# Substitutions in a minibinder against a Bacteroidales DUF4286 domain-containing protein

The starting design was a 73-residue minibinder that lay with its second helix and second strand against a DUF4286 domain-containing protein from Bacteroidales. All structures, and the binding outcomes drawn from them, were computed rather than measured.

Target sequence: MLIFNITYLVSDKVRAPWLTWVREQHIPFMLNSNYFTQPQLARVITSAEQEGTSFSVQFRVEDMRTLKLWNQEFSAEFKEECSRQFGSEVVFFTTVLDLIDHN

Starting binder sequence: DEEVVEIEFHGEDAPDREEFASEVRKALRRLLERARRNGDESAARFIRFVLEELDEQVRAGARYFSVYVRLRD

Folding the sequences together gives this model.
């Protein structure tokens, strides 16, 4: 079991509409693929000097093979949906973590 | 115009976490250099943010990294 993590950097200008979008559109889009479960949304506490607020959106995914299938099928829409709404006001990167402890 | 750059690294292909992080950092620094040369402050700011966050993610056991950057040429 793995964690697919998306770290968003969100400008103050669009923070409120981004929070609405992530809850009402982005998370449902990810879950509707049927590859992801157990969404979590958190604010990232960081010492990095930057403008805006960092958020983490996490999902559980079975394994790397499953994630590669999701990438093949959905990565184009995944990359475009955020920029279509917010342009350069929201940027992100992704990581995959090994789930060591869970409940 | 813009160039879209995607960087993707699999931590499984590196011998350890430091080598993985080193390869990702090197690629990000090259992109940062391009953004600075082009005066692309938005991209430069994003790449710096990613560089600062990467160390924490790798220490947490990250085995994969992907970033998608729009660069002005």

The binder's second strand paired with a target strand through backbone hydrogen bonds, from Arg63 and Tyr64 to target Val96 and from Ser66 to target Thr94. Binder residues Phe49, Val50, Glu53, Phe65 and Val67 gathered around target Phe93, while binder Phe46 rested on target Val91 and Phe92. To one side, binder Glu6, Tyr68 and Arg70 met a charged patch formed by target Lys79 and Glu80.

Each mutant was made from and compared with the incumbent, the best design up to that point.

## 1. Arg70Tyr

In the Arg70Tyr mutant, predicted recognition of the target was about equal to that of the starting design. Arg70, on the binder's second strand, had formed a salt bridge with target Glu80, whereas the tyrosine only grazed target Ser83. The salt bridge therefore seemed to contribute little, as is common for exposed ion pairs. The substitution was not kept.

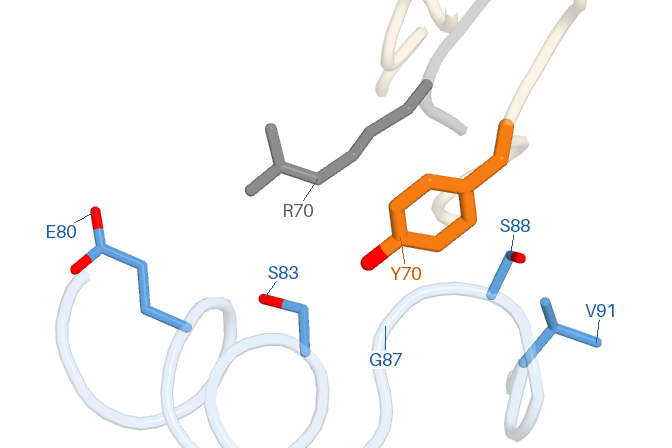
Arg70Tyr, with the old side chain in gray, the new one in orange, and target Glu80, Ser83, Gly87, Ser88 and Val91 in blue. Throughout, dashed lines are the polar contacts of just the one model drawn; the text goes by what most predictions agree on, which may be fewer bonds.

## 2. Ser66Thr

With Ser66Thr, predicted binding stayed about the same, and the incumbent stood. Binder Ser66 had hydrogen-bonded to target Thr94 within the strand pairing, but the threonine could not be placed reliably. Threonine generally suits strands, although whether it preserved these bonds remained uncertain.

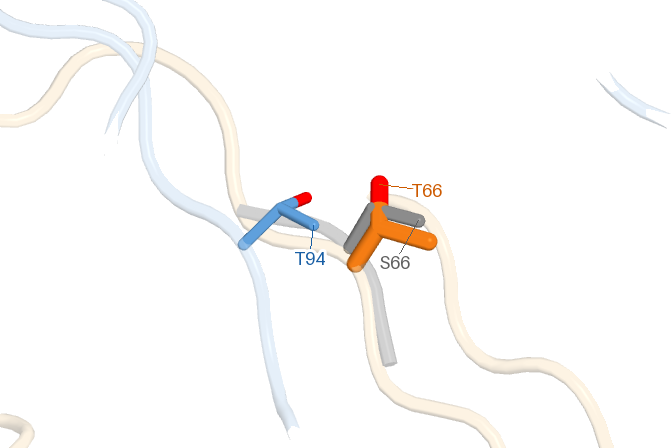
Ser66Thr, shown with target Thr94.

## 3. Val50Leu

When the binder carried Val50Leu, its computed affinity for the target fell. Val50, on the second helix, had packed against target Phe93. No dependable pose emerged for the leucine, so contacts could not explain the loss, though its longer side chain may have fitted poorly beside the ring. Valine was retained.

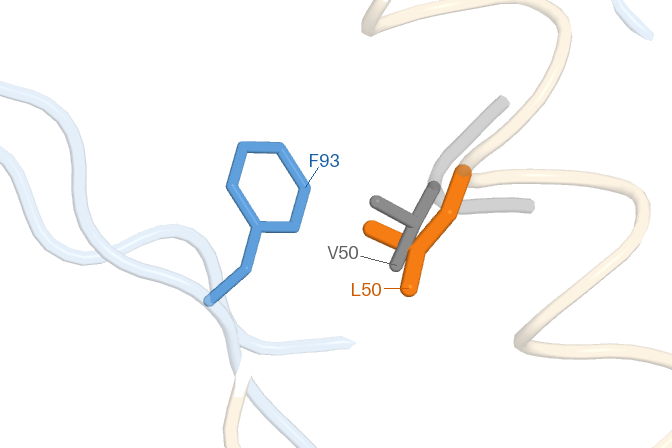
Val50Leu, shown with target Phe93.

## 4. Tyr64Phe

Tyr64Phe was predicted to make the binder bind the target much as before. Like tyrosine, phenylalanine at this second-strand position lay against target Val96 and shared a backbone hydrogen bond with it, suggesting that the hydroxyl was dispensable. Binder Arg63 gained packing against target Asp98 without evident benefit, and the incumbent was unchanged.

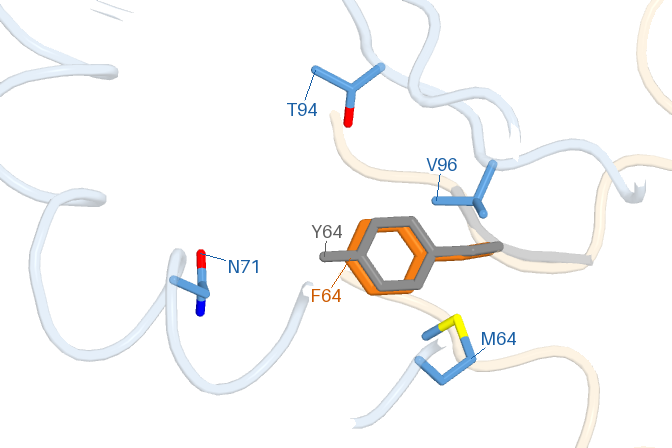
Tyr64Phe, shown with target Met64, Asn71, Thr94 and Val96.

## 5. Val50Ile

The binder was modified through Val50Ile, and its modelled affinity held steady. Isoleucine kept the contact with target Phe93, and binder Arg45 came to rest against target Glu51. Unlike leucine, isoleucine shares the β-branched shape of valine, which may explain why its extra carbon was tolerated. The substitution was not carried forward.

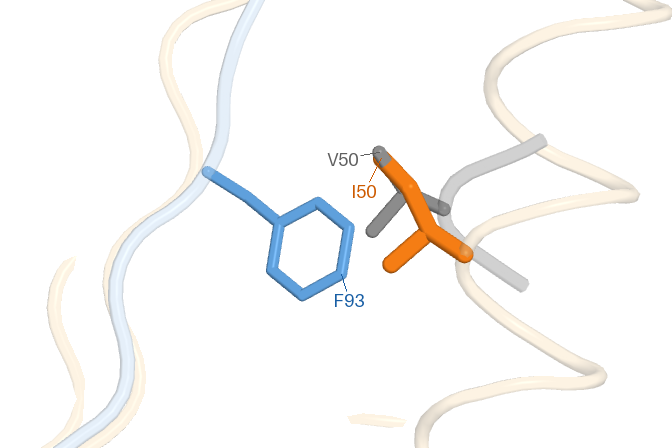
Val50Ile, shown with target Phe93.

## 6. Tyr68Met

Put simply, Tyr68Met was predicted to make the binder stick to the target far more tightly. Tyr68, on the second strand, had packed against target Lys79 and hydrogen-bonded to target Glu80. Methionine kept the packing and gave up the hydrogen bond, while binder Arg63 gained contact with target Asp98.

That Arg63 contact had also appeared with Tyr64Phe, to no effect, so it was an unlikely cause. More plausibly, a slim, flexible side chain fitted along the aliphatic part of the lysine better than a rigid ring did. This mutant became the incumbent.

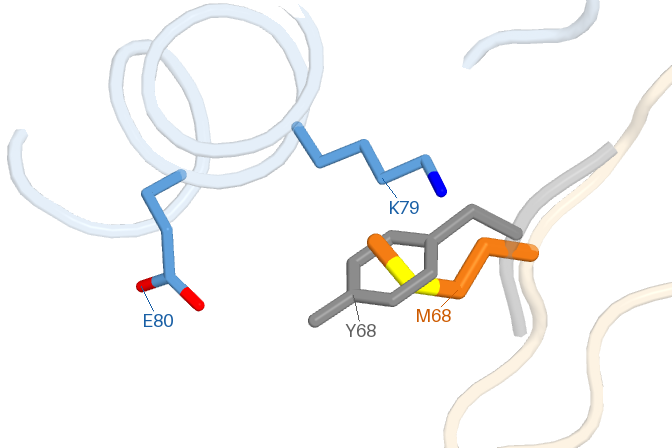
Tyr68Met, shown with target Lys79 and Glu80.

## 7. Glu53Asp

In the Glu53Asp mutant, predicted recognition of the target was poorer than in the incumbent. Both acids reached target Phe93 from the second helix, but binder Ala62 lost its contact with target Thr95. Since the charge was conserved, the shorter reach of aspartate or its lower helix propensity was the likelier cause. Glutamate was retained.

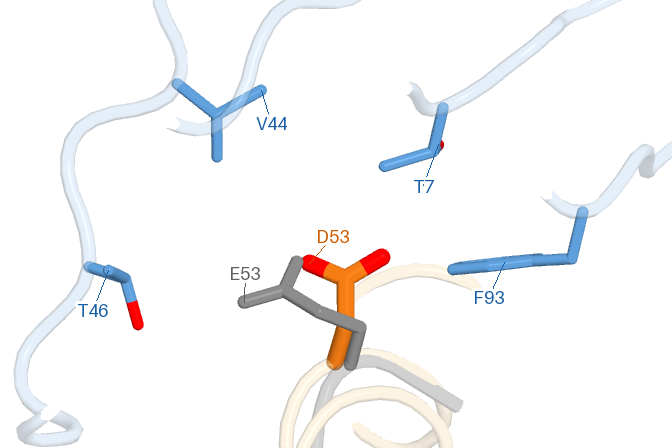
Glu53Asp, shown with target Thr7, Val44, Thr46 and Phe93.

## 8. Val50Ala

With Val50Ala, computed binding went down. Alanine still touched target Phe93, while binder Ala62 no longer packed against target Thr95. A lone methyl group probably covered the aromatic ring less fully than valine had, and the substitution was discarded.

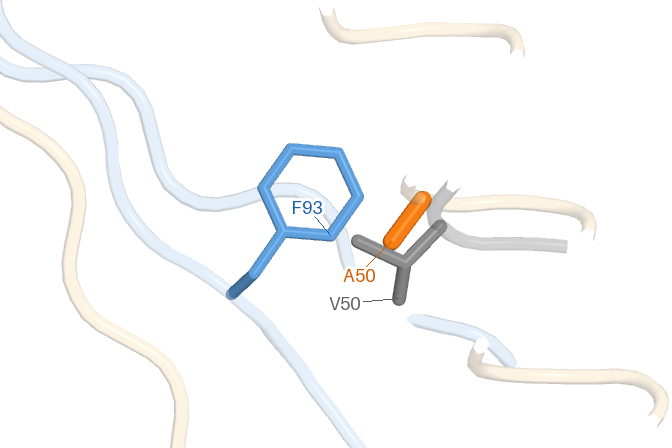
Val50Ala, shown with target Phe93.

## 9. Phe65Val

When the binder carried Phe65Val, its predicted affinity fell. Phe65 had extended from the second strand to target Phe93, whereas valine lay against target Thr95, with which binder Ala62 lost contact. Binder Ser66 gained a hydrogen bond to target Thr94, but this apparently did not make up for the missing aromatic packing. Phenylalanine was kept.

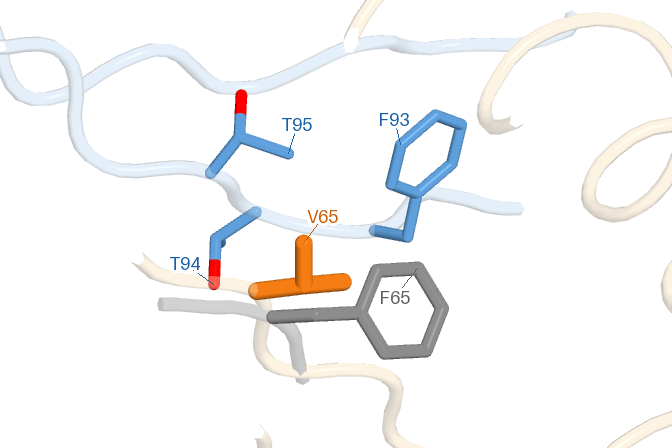
Phe65Val, shown with target Phe93, Thr94 and Thr95.

## 10. His10Asn

His10Asn was predicted to make the binder bind the target better. His10, on the first strand, had made no consistent contact with the target, and asparagine merely brushed target Met64. So faint a contact did not explain the gain, which may have arisen within the binder itself. Asn10 joined Met68 in the incumbent.

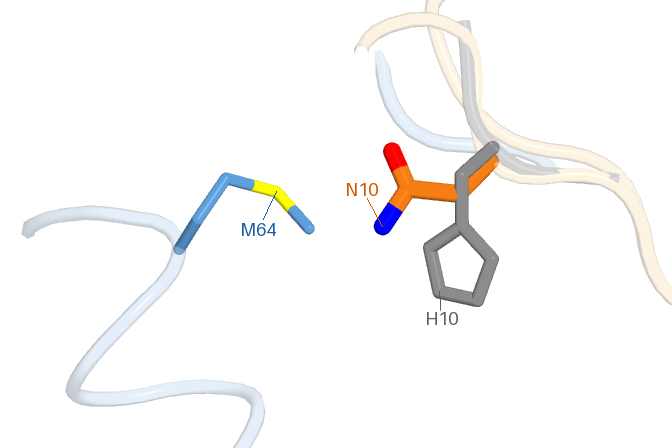
His10Asn, shown with target Met64.

## 11. Met68Phe

The binder was modified through Met68Phe, and its modelled affinity fell. Phenylalanine maintained the packing against target Lys79 and also reached target Phe92, so added contact did not mean a better fit. Together with the earlier result for tyrosine, this suggested that an aromatic ring suited the site less well, with or without a hydroxyl. Methionine stayed.

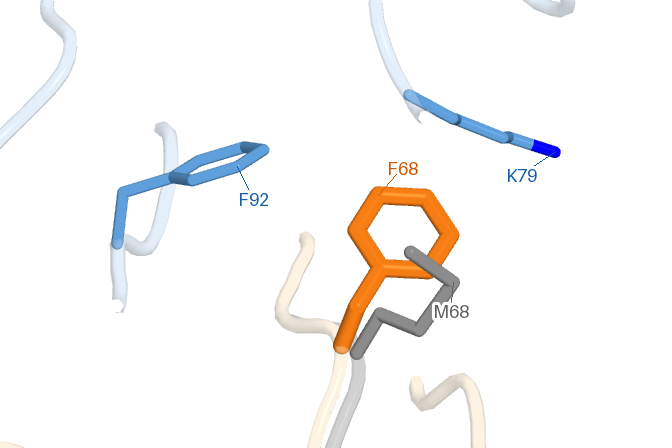
Met68Phe, shown with target Lys79 and Phe92.

## 12. Phe49Met

In short, Phe49Met was predicted to make the binder hold the target less tightly. From the second helix, Phe49 had spread across target Thr7, Leu9, Gln50, Ser54 and Phe93, of which methionine retained only Leu9 and Gln50. Binder Phe46 gained packing against target Leu9, and binder Glu53 a hydrogen bond to target Ser54, but binder Ala62 parted from target Thr95. This stretch of the target's sheet seemed to need the breadth of a ring, and the substitution was dropped.

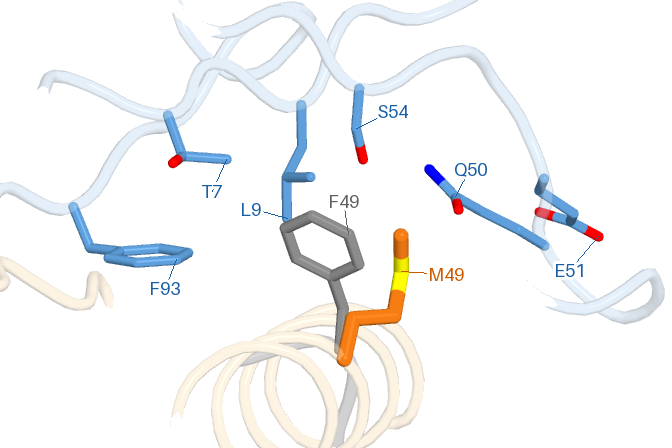
Phe49Met, shown with target Thr7, Leu9, Gln50, Glu51, Ser54 and Phe93.

## 13. Gly11Leu

In the Gly11Leu mutant, predicted recognition of the target was improved over the incumbent. Neither residue at this loop position made lasting contact with the target. Elsewhere, binder Arg63 exchanged its packing against target Asp98 for packing against target Met64 and Val96, and binder Tyr64 gained contact with target Thr95.

The effect was presumably indirect: replacing a flexible glycine may have steadied the loop and adjusted how the second strand was presented. Leu11 was carried forward with Asn10 and Met68.

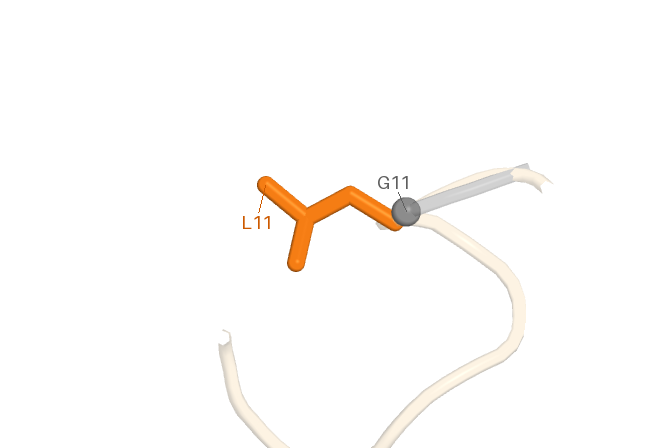
Gly11Leu, with no target residue near enough to be drawn.

## 14. Met68Phe

With Met68Phe, now made in the Leu11 background, computed binding went down sharply. Phenylalanine packed against target Lys79, as methionine had, but this time gained no contact with target Phe92. Binder Arg45 also lost its contact with target Glu51, as did binder Arg63 with target Met64. These losses hinted that the ring disturbed the seating of the binder as a whole, and methionine was again retained.

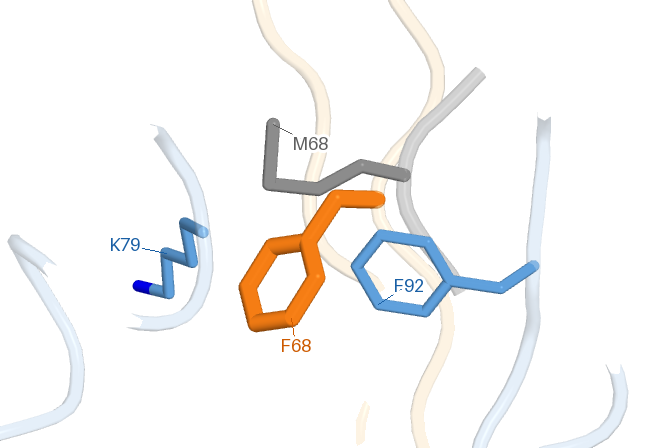
Met68Phe, shown with target Lys79 and Phe92.

## 15. Ser42Phe

When the binder carried Ser42Phe, its expected affinity for the target fell. Ser42, on the second helix, had not engaged the target consistently, whereas phenylalanine lay against target Ser88 and Val91. Binder Phe49 picked up contact with target Phe93, but binder Arg63 lost its hold on target Met64. Bulk at this edge may have cost more elsewhere than it added locally. Serine was kept.

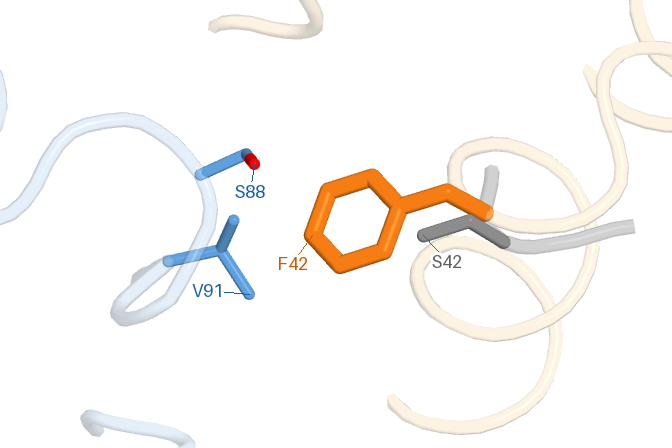
Ser42Phe, shown with target Ser88 and Val91.

## 16. Val50Ala

Val50Ala, repeated with Asn10 and Leu11 present, was predicted to make the binder bind the target worse. Alanine remained against target Phe93, and binder Phe49 gained contact with the same ring. This apparently did not replace the nonpolar bulk of valine, and the incumbent stood.

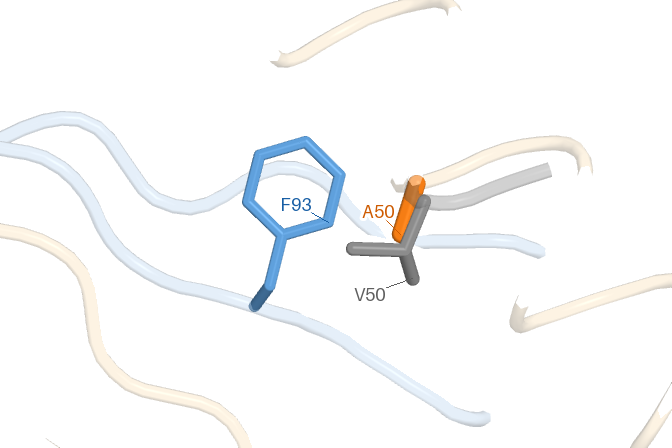
Val50Ala, shown with target Phe93.

## The final design and what the predictions favored

The best design combined His10Asn, Gly11Leu and Tyr68Met. It was predicted to bind far better than the starting design, and its interface was modelled with confidence.

Final binder sequence: DEEVVEIEFNLEDAPDREEFASEVRKALRRLLERARRNGDESAARFIRFVLEELDEQVRAGARYFSVMVRLRD

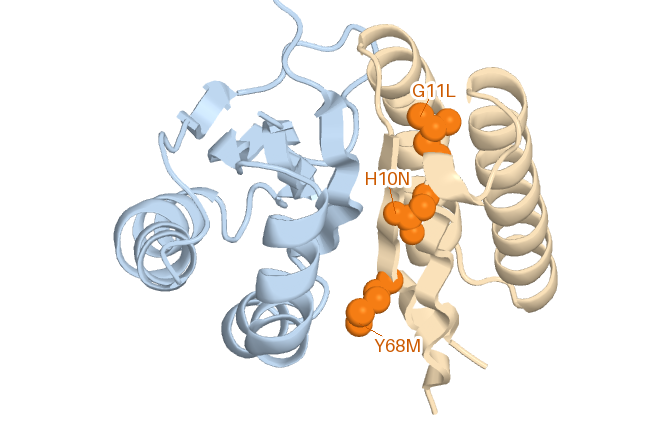
The whole final complex, with the target in pale blue, the binder in pale orange, and the side chains of binder Asn10, Leu11 and Met68 as orange spheres.

The predictions favored a binder that paired its second strand with target Thr94 and Val96 and enclosed target Phe93 with Val50, Glu53, Gln57, Phe65 and Val67. Salt bridges flanked this core in the final model, from binder Glu6, Glu12 and Arg63 to target Lys79, Lys68 and Asp98, respectively, although their contributions were not tested.

On the binder, the preferred side chains were aromatic at positions 49 and 65, β-branched and hydrophobic at 50, and glutamate over aspartate at 53. The largest predicted gain came from flexible methionine at 68, against target Lys79. Asparagine at 10 and leucine at 11 also helped, probably indirectly, while positions 64, 66 and 70 tolerated the substitutions tried. The predictions argued against aromatic rings at 42 and 68, leucine or alanine at 50, and smaller side chains at 49, 53 and 65.